Recognition of a polymer-forming cytoskeletal protein by an antibody Fv

A surface that mixes charged side chains, small hydrophobic patches and exposed backbone poses a problem of compensation: each polar group that loses water on binding needs a partner in its place. The site in this case, formed by strands and loops of a polymer-forming cytoskeletal protein from Alphaproteobacteria, was of that kind.

Target sequence, possibly one domain of the protein: MATSETGKKLVVGKDICLSGEITACDTLVVEGQVEASLQGSRVFEVAECGDFKGNVEIEIAEIRGRFEGELVANSRLIIRRSGIATGNIRYRELEIEQGGRISGSVEVLPETGEGSPKESTEGT

Starting Fv: VH: EVQLLESGGGLEQPGGSLRLSCVVSGFTLSASRQNWVRQAPGKGLEWVAIIWGLSKVTYHADSVKGRFTISRDDSKNTLFLQMNNLRAEDTAVYYCTTEFYGRGGKRAVFWGQGTLVTVSS VL: DIVMTQSPLSLPVSPGEPASISCRSTQSLLVLGLNFVDWYLQKPGQSPQLLIYLGSYRASGVPDRFSGSGSGTYFTLKISRVEAEDFGVYYCVQTLHSEQTFGQGTKLEIK

Computed backbone of the complex, before any changes:
């Protein structure tokens, strides 16, 4: 049976606190407080009033509120003027607005197939 | 060079099981995402399953959920598809893929040669 | 599921002519400035190869005669001058949701 709903979206509303592990989620929107692991999702948004702590592996992230932890954005990381991202932050493309903050260990994701820096160019 | 070498296809009866393997050289699987994609004879492409890089989180198409399981053994750099309770409609060429991110973030996707699975009585 | 509908399903073309293939999704694939649609070519007897990702970016090694455009629910793959190696079946695929879905394919064939 086909449903009208395609994909799995979770919105953690303002004033809600959630902790644990989030699975089977294509899109997470954080307006409340979340301490969790979100792995293998396409879209991650932290709203201006939102606060997320934990580990995230996604395709695209937009941070308007606070993120702390480990973030891997495989395509794009967007930090808006009110956004703060702290921790181990890795991305391929970065867009950061004036006022946005990013700190900690901040790296552009390496090319795949290169492994450690000493192995990076010889695999092909 | 990156090579994906698939095996495990063959003829099976409905209700049977097969395990597909995809041995990868020249590329570390945990660095990216992998898929299984199938193509029934004379038909188009159909996505089957994905496994994410470091997290190893998996997703399966509804048509195979509960019957097929994608997995990866990072120590052997090998991707698997366990296929249980096979049906005639599972007959297809099965491809393994891995995403590749090159210089400047440009993408490619490497595909194996495909392995044929035939389900018939 | 997001349904991806391609048009035309068959496109006869002479070498040297331009070609255009469209793909429509049942819901928007645009999120935060990126369109979650990829384009593939499958030449006869070969595995598919990625041409365009995220709507408009050319994959590694893909010639600049291939371009992707469109946004939201409607996407187009264009070939400015078709060459002999371009004949085969073209597929679009949405990658926004975990369950990815391909279009039906467009066969580019010699007129």
């Amino acid at each position: 049976m086909a449903t009208s709903e395609t994909g799995k979206k979770l919105v953690v509303g303002k004033d809600i606190c959630l902790s644990g592990e989030i699975t089977a989620c294509d899109t997470l929107v954080v307006e409340g407080q979340v301490e969790a692991s979100l792995q293998g999702s396409r879209v991650f948004e932290v709203a201006e009033c939102g606060d997320f702590k934990g580990n995230v592996e996604i395709e695209i992230a937009e941070i308007r509120g606070r993120f702390e932890g480990e973030l891997v954005a495989n395509s794009r990381l967007i930090i808006r003027r009110s956004g703060i991202a702290t921790g181990n932050i890795r991305y391929r493309e970065l867009e950061i607005e004036q006022g946005g903050r990013i700190s900690g260990s901040v790296e552009v994701l390496p090319e795949t197939g290169e492994g450690s820096p000493k192995e990076s160019t010889e695999g092909t | 060079e990156v090579q994906l070498l698939e095996s495990g296809g063959g003829l099976e009866q409905p209700g049977g099981s097969l395990r597909l393997s995809c041995v990868v050289s020249g590329f570390t699987l945990s660095a990216s995402r992998q898929n299984w994609v199938r193509q029934a004879p004379g038909k188009g492409l159909e996505w089957v399953a994905i496994i994410w890089g470091l997290s190893k989180v998996t997703y399966h198409a509804d048509s195979v959920k509960g019957r097929f399981t994608i997995s990866r053994d990072d120590s052997k750099n090998t991707l698997f598809l366990q296929m249980n309770n096979l049906r005639a409609e599972d007959t297809a060429v099965y491809y393994c893929t891995t995403e590749f991110y090159g210089r400047g973030g440009k993408r490619a996707v490497f595909w194996g040669q495909g392995t044929l699975v035939t389900v018939s009585s | 599921d997001i349904v991806m509908t391609q048009s035309p399903l068959s496109l006869p073309v002479s070498p040297g002519e331009p070609a255009s293939i469209s793909c429509r999704s049942t819901q928007s694939l645009l999120v935060l400035g990126l369109n979650f649609v990829d384009w593939y070519l499958q030449k006869p007897g070969q595995s598919p190869q990625l041409l365009i990702y995220l709507g408009s970016y050319r994959a590694s090694g893909v010639p600049d005669r291939f371009s992707g455009s469109g946004s939201g629910t409607y996407f187009t793959l264009k070939i400015s001058r078709v060459e002999a190696e371009d004949f085969g079946v073209y597929y679009c695929v949405q990658t926004l949701h975990s369950e990815q879905t391909f279009g039906q394919g467009t066969k580019l064939e010699i007129k």

All structures and outcomes were computed by prediction, and none was measured in an experiment. Binder residues carry the prefix VH or VL, unprefixed residues belong to the target, and numbering is sequential along each chain. Each step modified the best design so far, the incumbent, and was judged against it. Only improvements were carried forward.

The first step, VL Q100L, was predicted to be neutral. Glutamine and leucine alike only grazed R42 from this CDR-L3 position, which suggests that its polarity mattered little.

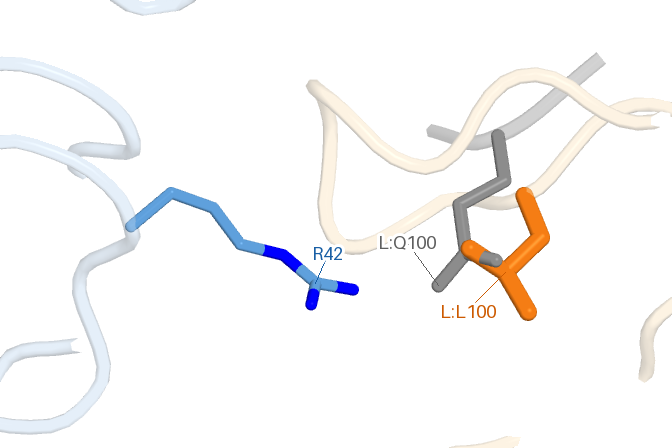
VL Q100L near R42, with the old side chain gray, the new one orange and the target blue. Only one of the repeated predictions is pictured each time, with dashes for its possible hydrogen bonds; some don't hold up in repeat predictions, and the text doesn't count them.

Computed binding went down with VH Y59F and VL L54H. In CDR-H2, the tyrosine had rested against A24 and G40 and hydrogen-bonded to the G40 backbone. Phenylalanine kept the packing but had no hydroxyl for the bond. VL position 54, in CDR-L2, stayed peripheral. The missing bond was a plausible cause, although the changes were not separated.

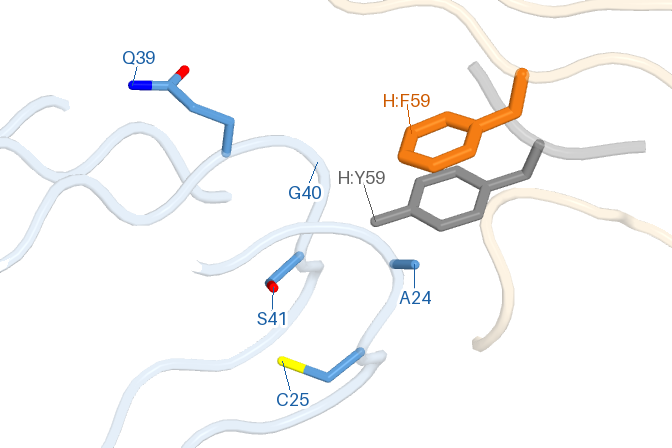
VH Y59F with target A24, C25, Q39, G40 and S41.

VL L32E was predicted to be deleterious. This CDR-L1 leucine had covered I60, E62 and I78 on the target strands. Glutamate kept the I78 contact and formed a salt bridge with R80, but lay close to E45 and E62. Repulsion and lost hydrophobic contact apparently outweighed the new ion pair.

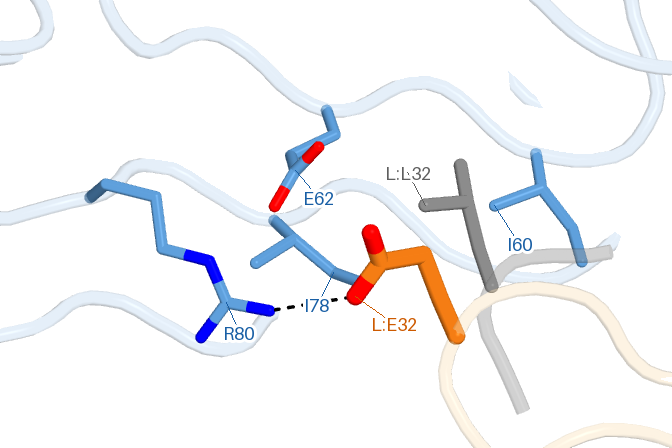
VL L32E with target I60, E62, I78 and R80.

With VH F100R, in CDR-H3, computed binding fell. Phenylalanine had lain against T112; arginine kept that contact, reached G113 and hydrogen-bonded to the T112 backbone. These contacts did not explain the decline.

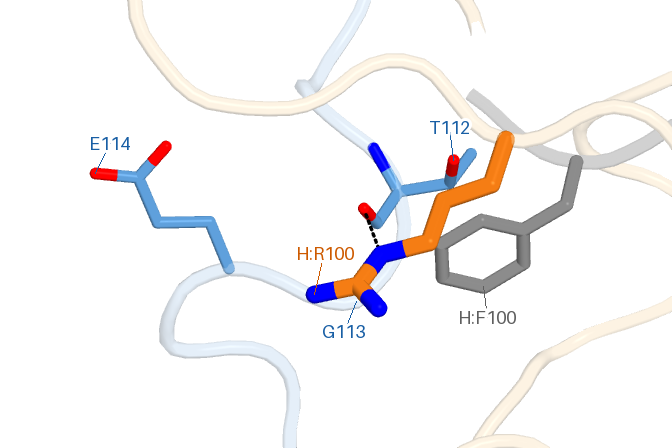
VH F100R beside target T112, G113 and E114.

The CDR-H2 pair VH S55N and VH Y59R lowered computed binding. Asparagine lost the serine's hydrogen bond to E57, while arginine gave up the tyrosine's hold on A24 and G40 and brought positive charge near K8. The Fv moved, and VH W52 parted from E57 and I58. Either change could have been responsible.

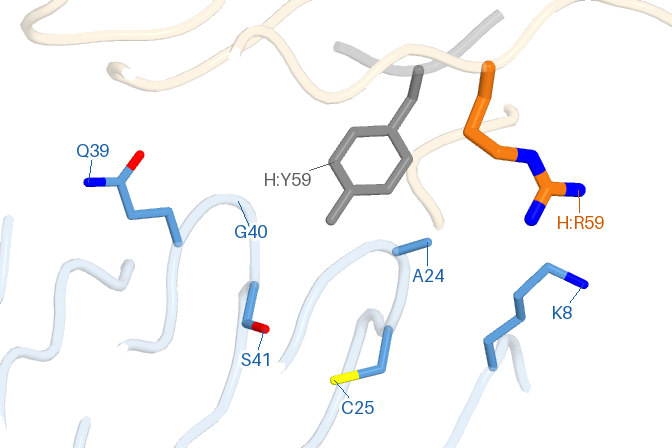
VH Y59R with target K8, A24, G40 and their neighbours.

Together, VH L54G and VH Y59F were predicted to be strongly deleterious. The complex could not be modelled reliably, so no new contacts could be read. The leucine had made only marginal contact with E57 and R90. Glycine may have loosened CDR-H2 and compounded the loss of the tyrosine hydroxyl, but this remained conjecture.

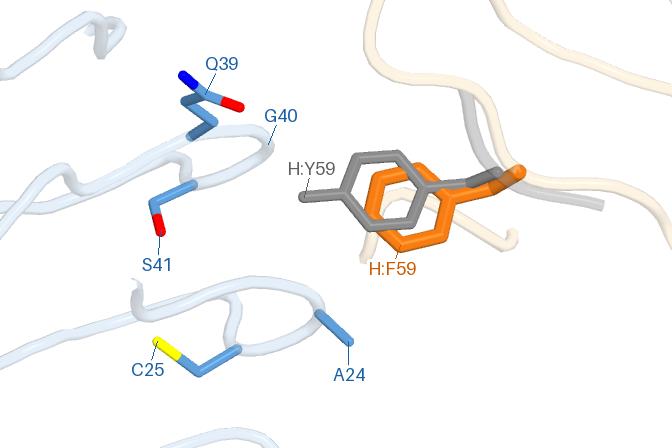
VH Y59F shown with target A24, C25 and Q39 to S41.

Computed binding went up with VH L54I and VL S98N. In CDR-H2, isoleucine settled against E57 and V72 and made a backbone hydrogen bond to E57, where leucine had scarcely engaged. In CDR-L3, asparagine preserved the serine's bonds to D26 and added one to the G40 backbone, consistent with the longer reach of its amide. Neither change could be credited alone, and both entered the new incumbent.

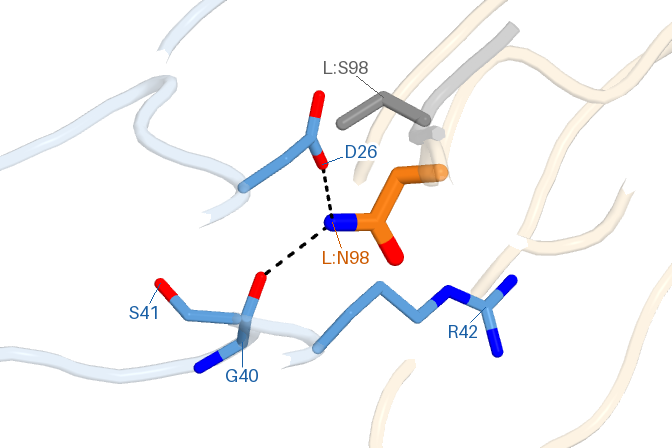
VL S98N with target D26, G40, S41 and R42.

VH F27I with VH G105N was predicted to be neutral. Isoleucine in CDR-H1 met T112 as phenylalanine had, so that contact did not seem to require a ring. The CDR-H3 change merely exchanged a glancing approach to E93 for one to R92.

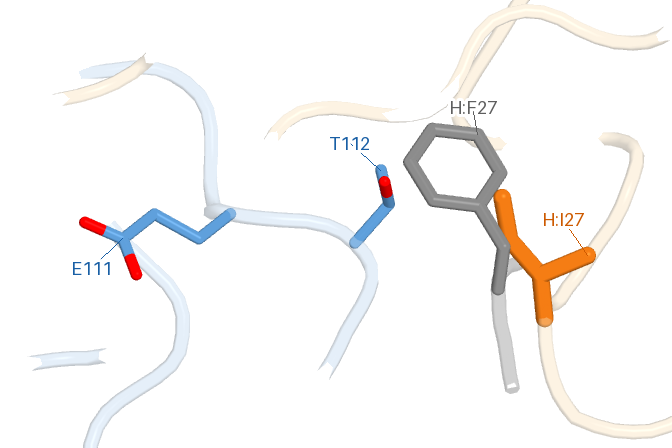
VH F27I beside target E111 and T112.

VH S32H left computed binding about level. The CDR-H1 serine had lacked a stable partner, whereas histidine touched G113 and hydrogen-bonded to its backbone. A bond to this glycine-rich, possibly mobile stretch may only have repaid the cost of displacing water.

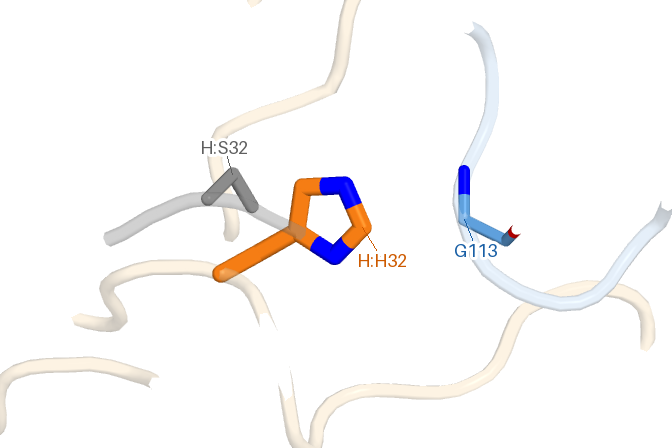
VH S32H beside target G113.

After VH I50W, computed binding dropped sharply. The CDR-H2 isoleucine had only brushed R42. Tryptophan reached G40, but the Fv was repositioned, breaking the salt bridge from VH R33 to E59 and costing VH I54 its E57 bond and V72 contact. The indole was probably too large for the space, since a residue with few target contacts need not have room to grow.

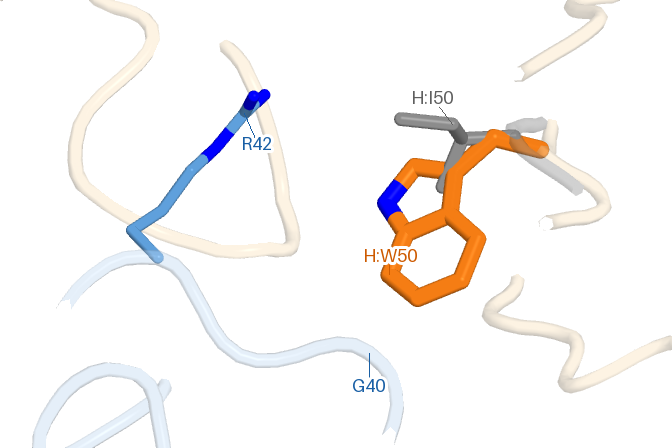
VH I50W with target G40 and R42.

The combination of VH W52L and VH R103Y was predicted to be deleterious. The CDR-H2 tryptophan had spanned G40, S41, E57 and I58, of which leucine retained only G40. In CDR-H3, tyrosine kept the arginine's backbone bond to E111, lay along V108, P110 and E111, and bonded to the L109 backbone. Losing the broad indole surface may have outweighed those gains, although neither change was tested alone.

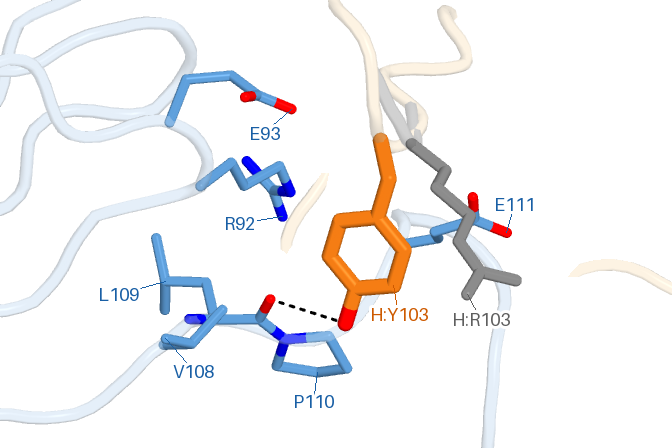
VH R103Y with target R92, E93 and V108 to E111.

VH I50Y and VH G102D also came as a pair, and computed binding went down. Tyrosine gained a hydrogen bond to the G40 backbone, while the CDR-H3 aspartate, like the glycine before it, hardly met the target. The Fv shifted, and VH I54 again lost its E57 bond and V72 contact. The resemblance to the tryptophan variant suggested crowding at VH position 50, though an acid near E111 could have contributed.

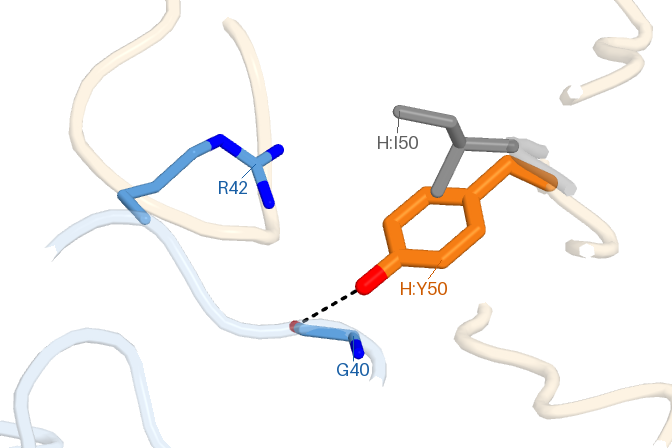
VH I50Y with target G40 and R42.

The prediction for VL Q27L with VL T95S was neutral. In CDR-L1, leucine touched E5 and T6 but lacked the glutamine's bond to the T6 backbone. In CDR-L3, serine kept the threonine's bond to R42, which used the binder's main chain. The Fv moved on the target at no evident net cost.

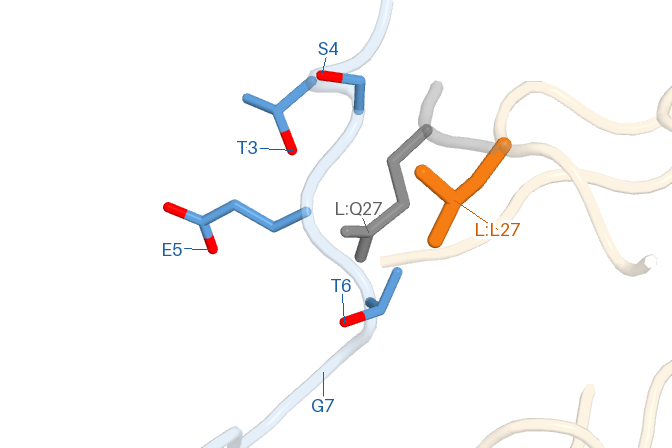
VL Q27L along target T3 to G7.

VH G105R made little difference to computed binding. Where glycine had only skirted E93, arginine lay against it and formed a salt bridge. Desolvating the charges and ordering a long side chain may have cancelled the attraction. Neither replacement tried at this position had brought a gain.

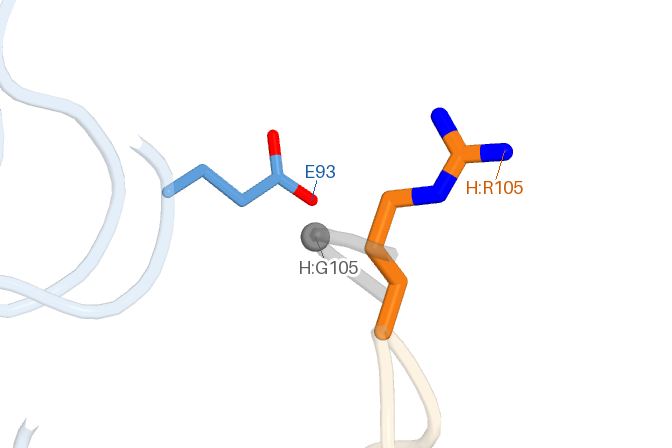
VH G105R beside target E93.

VH S55D combined with VH R103P was predicted to be deleterious. Aspartate stayed against Q39 but lost the serine's bonds to E57, an unsuitable partner for another carboxylate. Proline, which restricts the main chain and has no amide hydrogen, lost the backbone bond to E111. The Fv was displaced, and either change could have accounted for the decline.

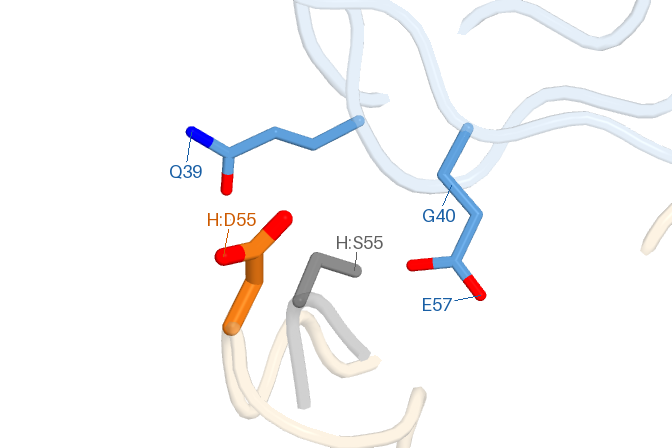
VH S55D with target Q39, G40 and E57.

With VH Y101L, computed binding went up, and the variant became the incumbent. The CDR-H3 tyrosine had contacted E59 and S75, bonding to E59 and, through its backbone, to R92. Leucine instead nestled among N74, R92 and T112 and paired its backbone with that of T112. CDR-H1 also engaged, with VH T28 bonding backbone to backbone with G113 and VH S32 touching T112. Tyrosine had achieved the same T112 pairing in several variants that brought no gain, so the benefit more likely came from the fit of leucine together with the neighbouring contacts.

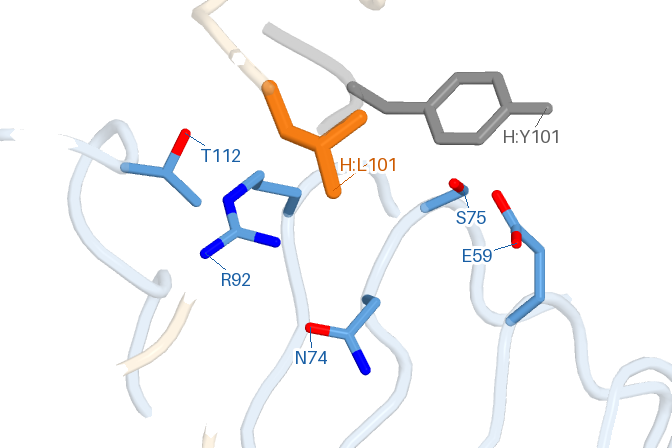
VH Y101L with target E59, N74, S75, R92 and T112.

The best design thus carried VH L54I, VH Y101L and VL S98N. Its interface was modelled with confidence, and its predicted binding was far better than that of the starting Fv.

Final Fv: VH: EVQLLESGGGLEQPGGSLRLSCVVSGFTLSASRQNWVRQAPGKGLEWVAIIWGISKVTYHADSVKGRFTISRDDSKNTLFLQMNNLRAEDTAVYYCTTEFLGRGGKRAVFWGQGTLVTVSS VL: DIVMTQSPLSLPVSPGEPASISCRSTQSLLVLGLNFVDWYLQKPGQSPQLLIYLGSYRASGVPDRFSGSGSGTYFTLKISRVEAEDFGVYYCVQTLHNEQTFGQGTKLEIK

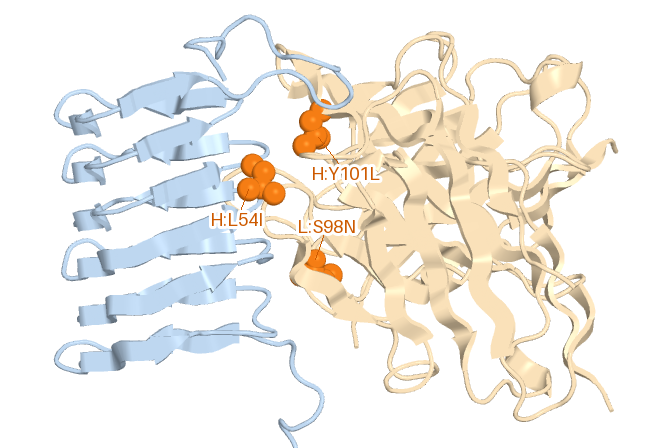
The final complex, with the target pale blue, the binder pale orange and the changed side chains as orange spheres.

The predictions favored a binder that engaged the target's backbone with well-fitted side chains. Around G40, E57 and V72, this meant a broad aromatic at VH 52, isoleucine at VH 54, a small hydroxyl at VH 55 and tyrosine at VH 59, with an amide at VL 98 linking D26 and G40. These preferences all came from paired changes. Single changes supported leucine at VL 32 over I60 and I78, phenylalanine rather than arginine at VH 100, and leucine at VH 101 beside T112. Salt bridges from VH R33 and VH R107 to E59, and from VL E99 to K8, were also part of the modelled interface, although those residues were never varied.

The predictions argued against bulky aromatics at VH 50 and an acid at VL 32 and, less directly, against glycine at VH 54, asparagine or aspartate at VH 55, and proline at VH 103. An added hydrogen bond or salt bridge was no guarantee of benefit. Both predicted improvements came from variants that extended backbone hydrogen bonding while leaving the Fv seated where it was.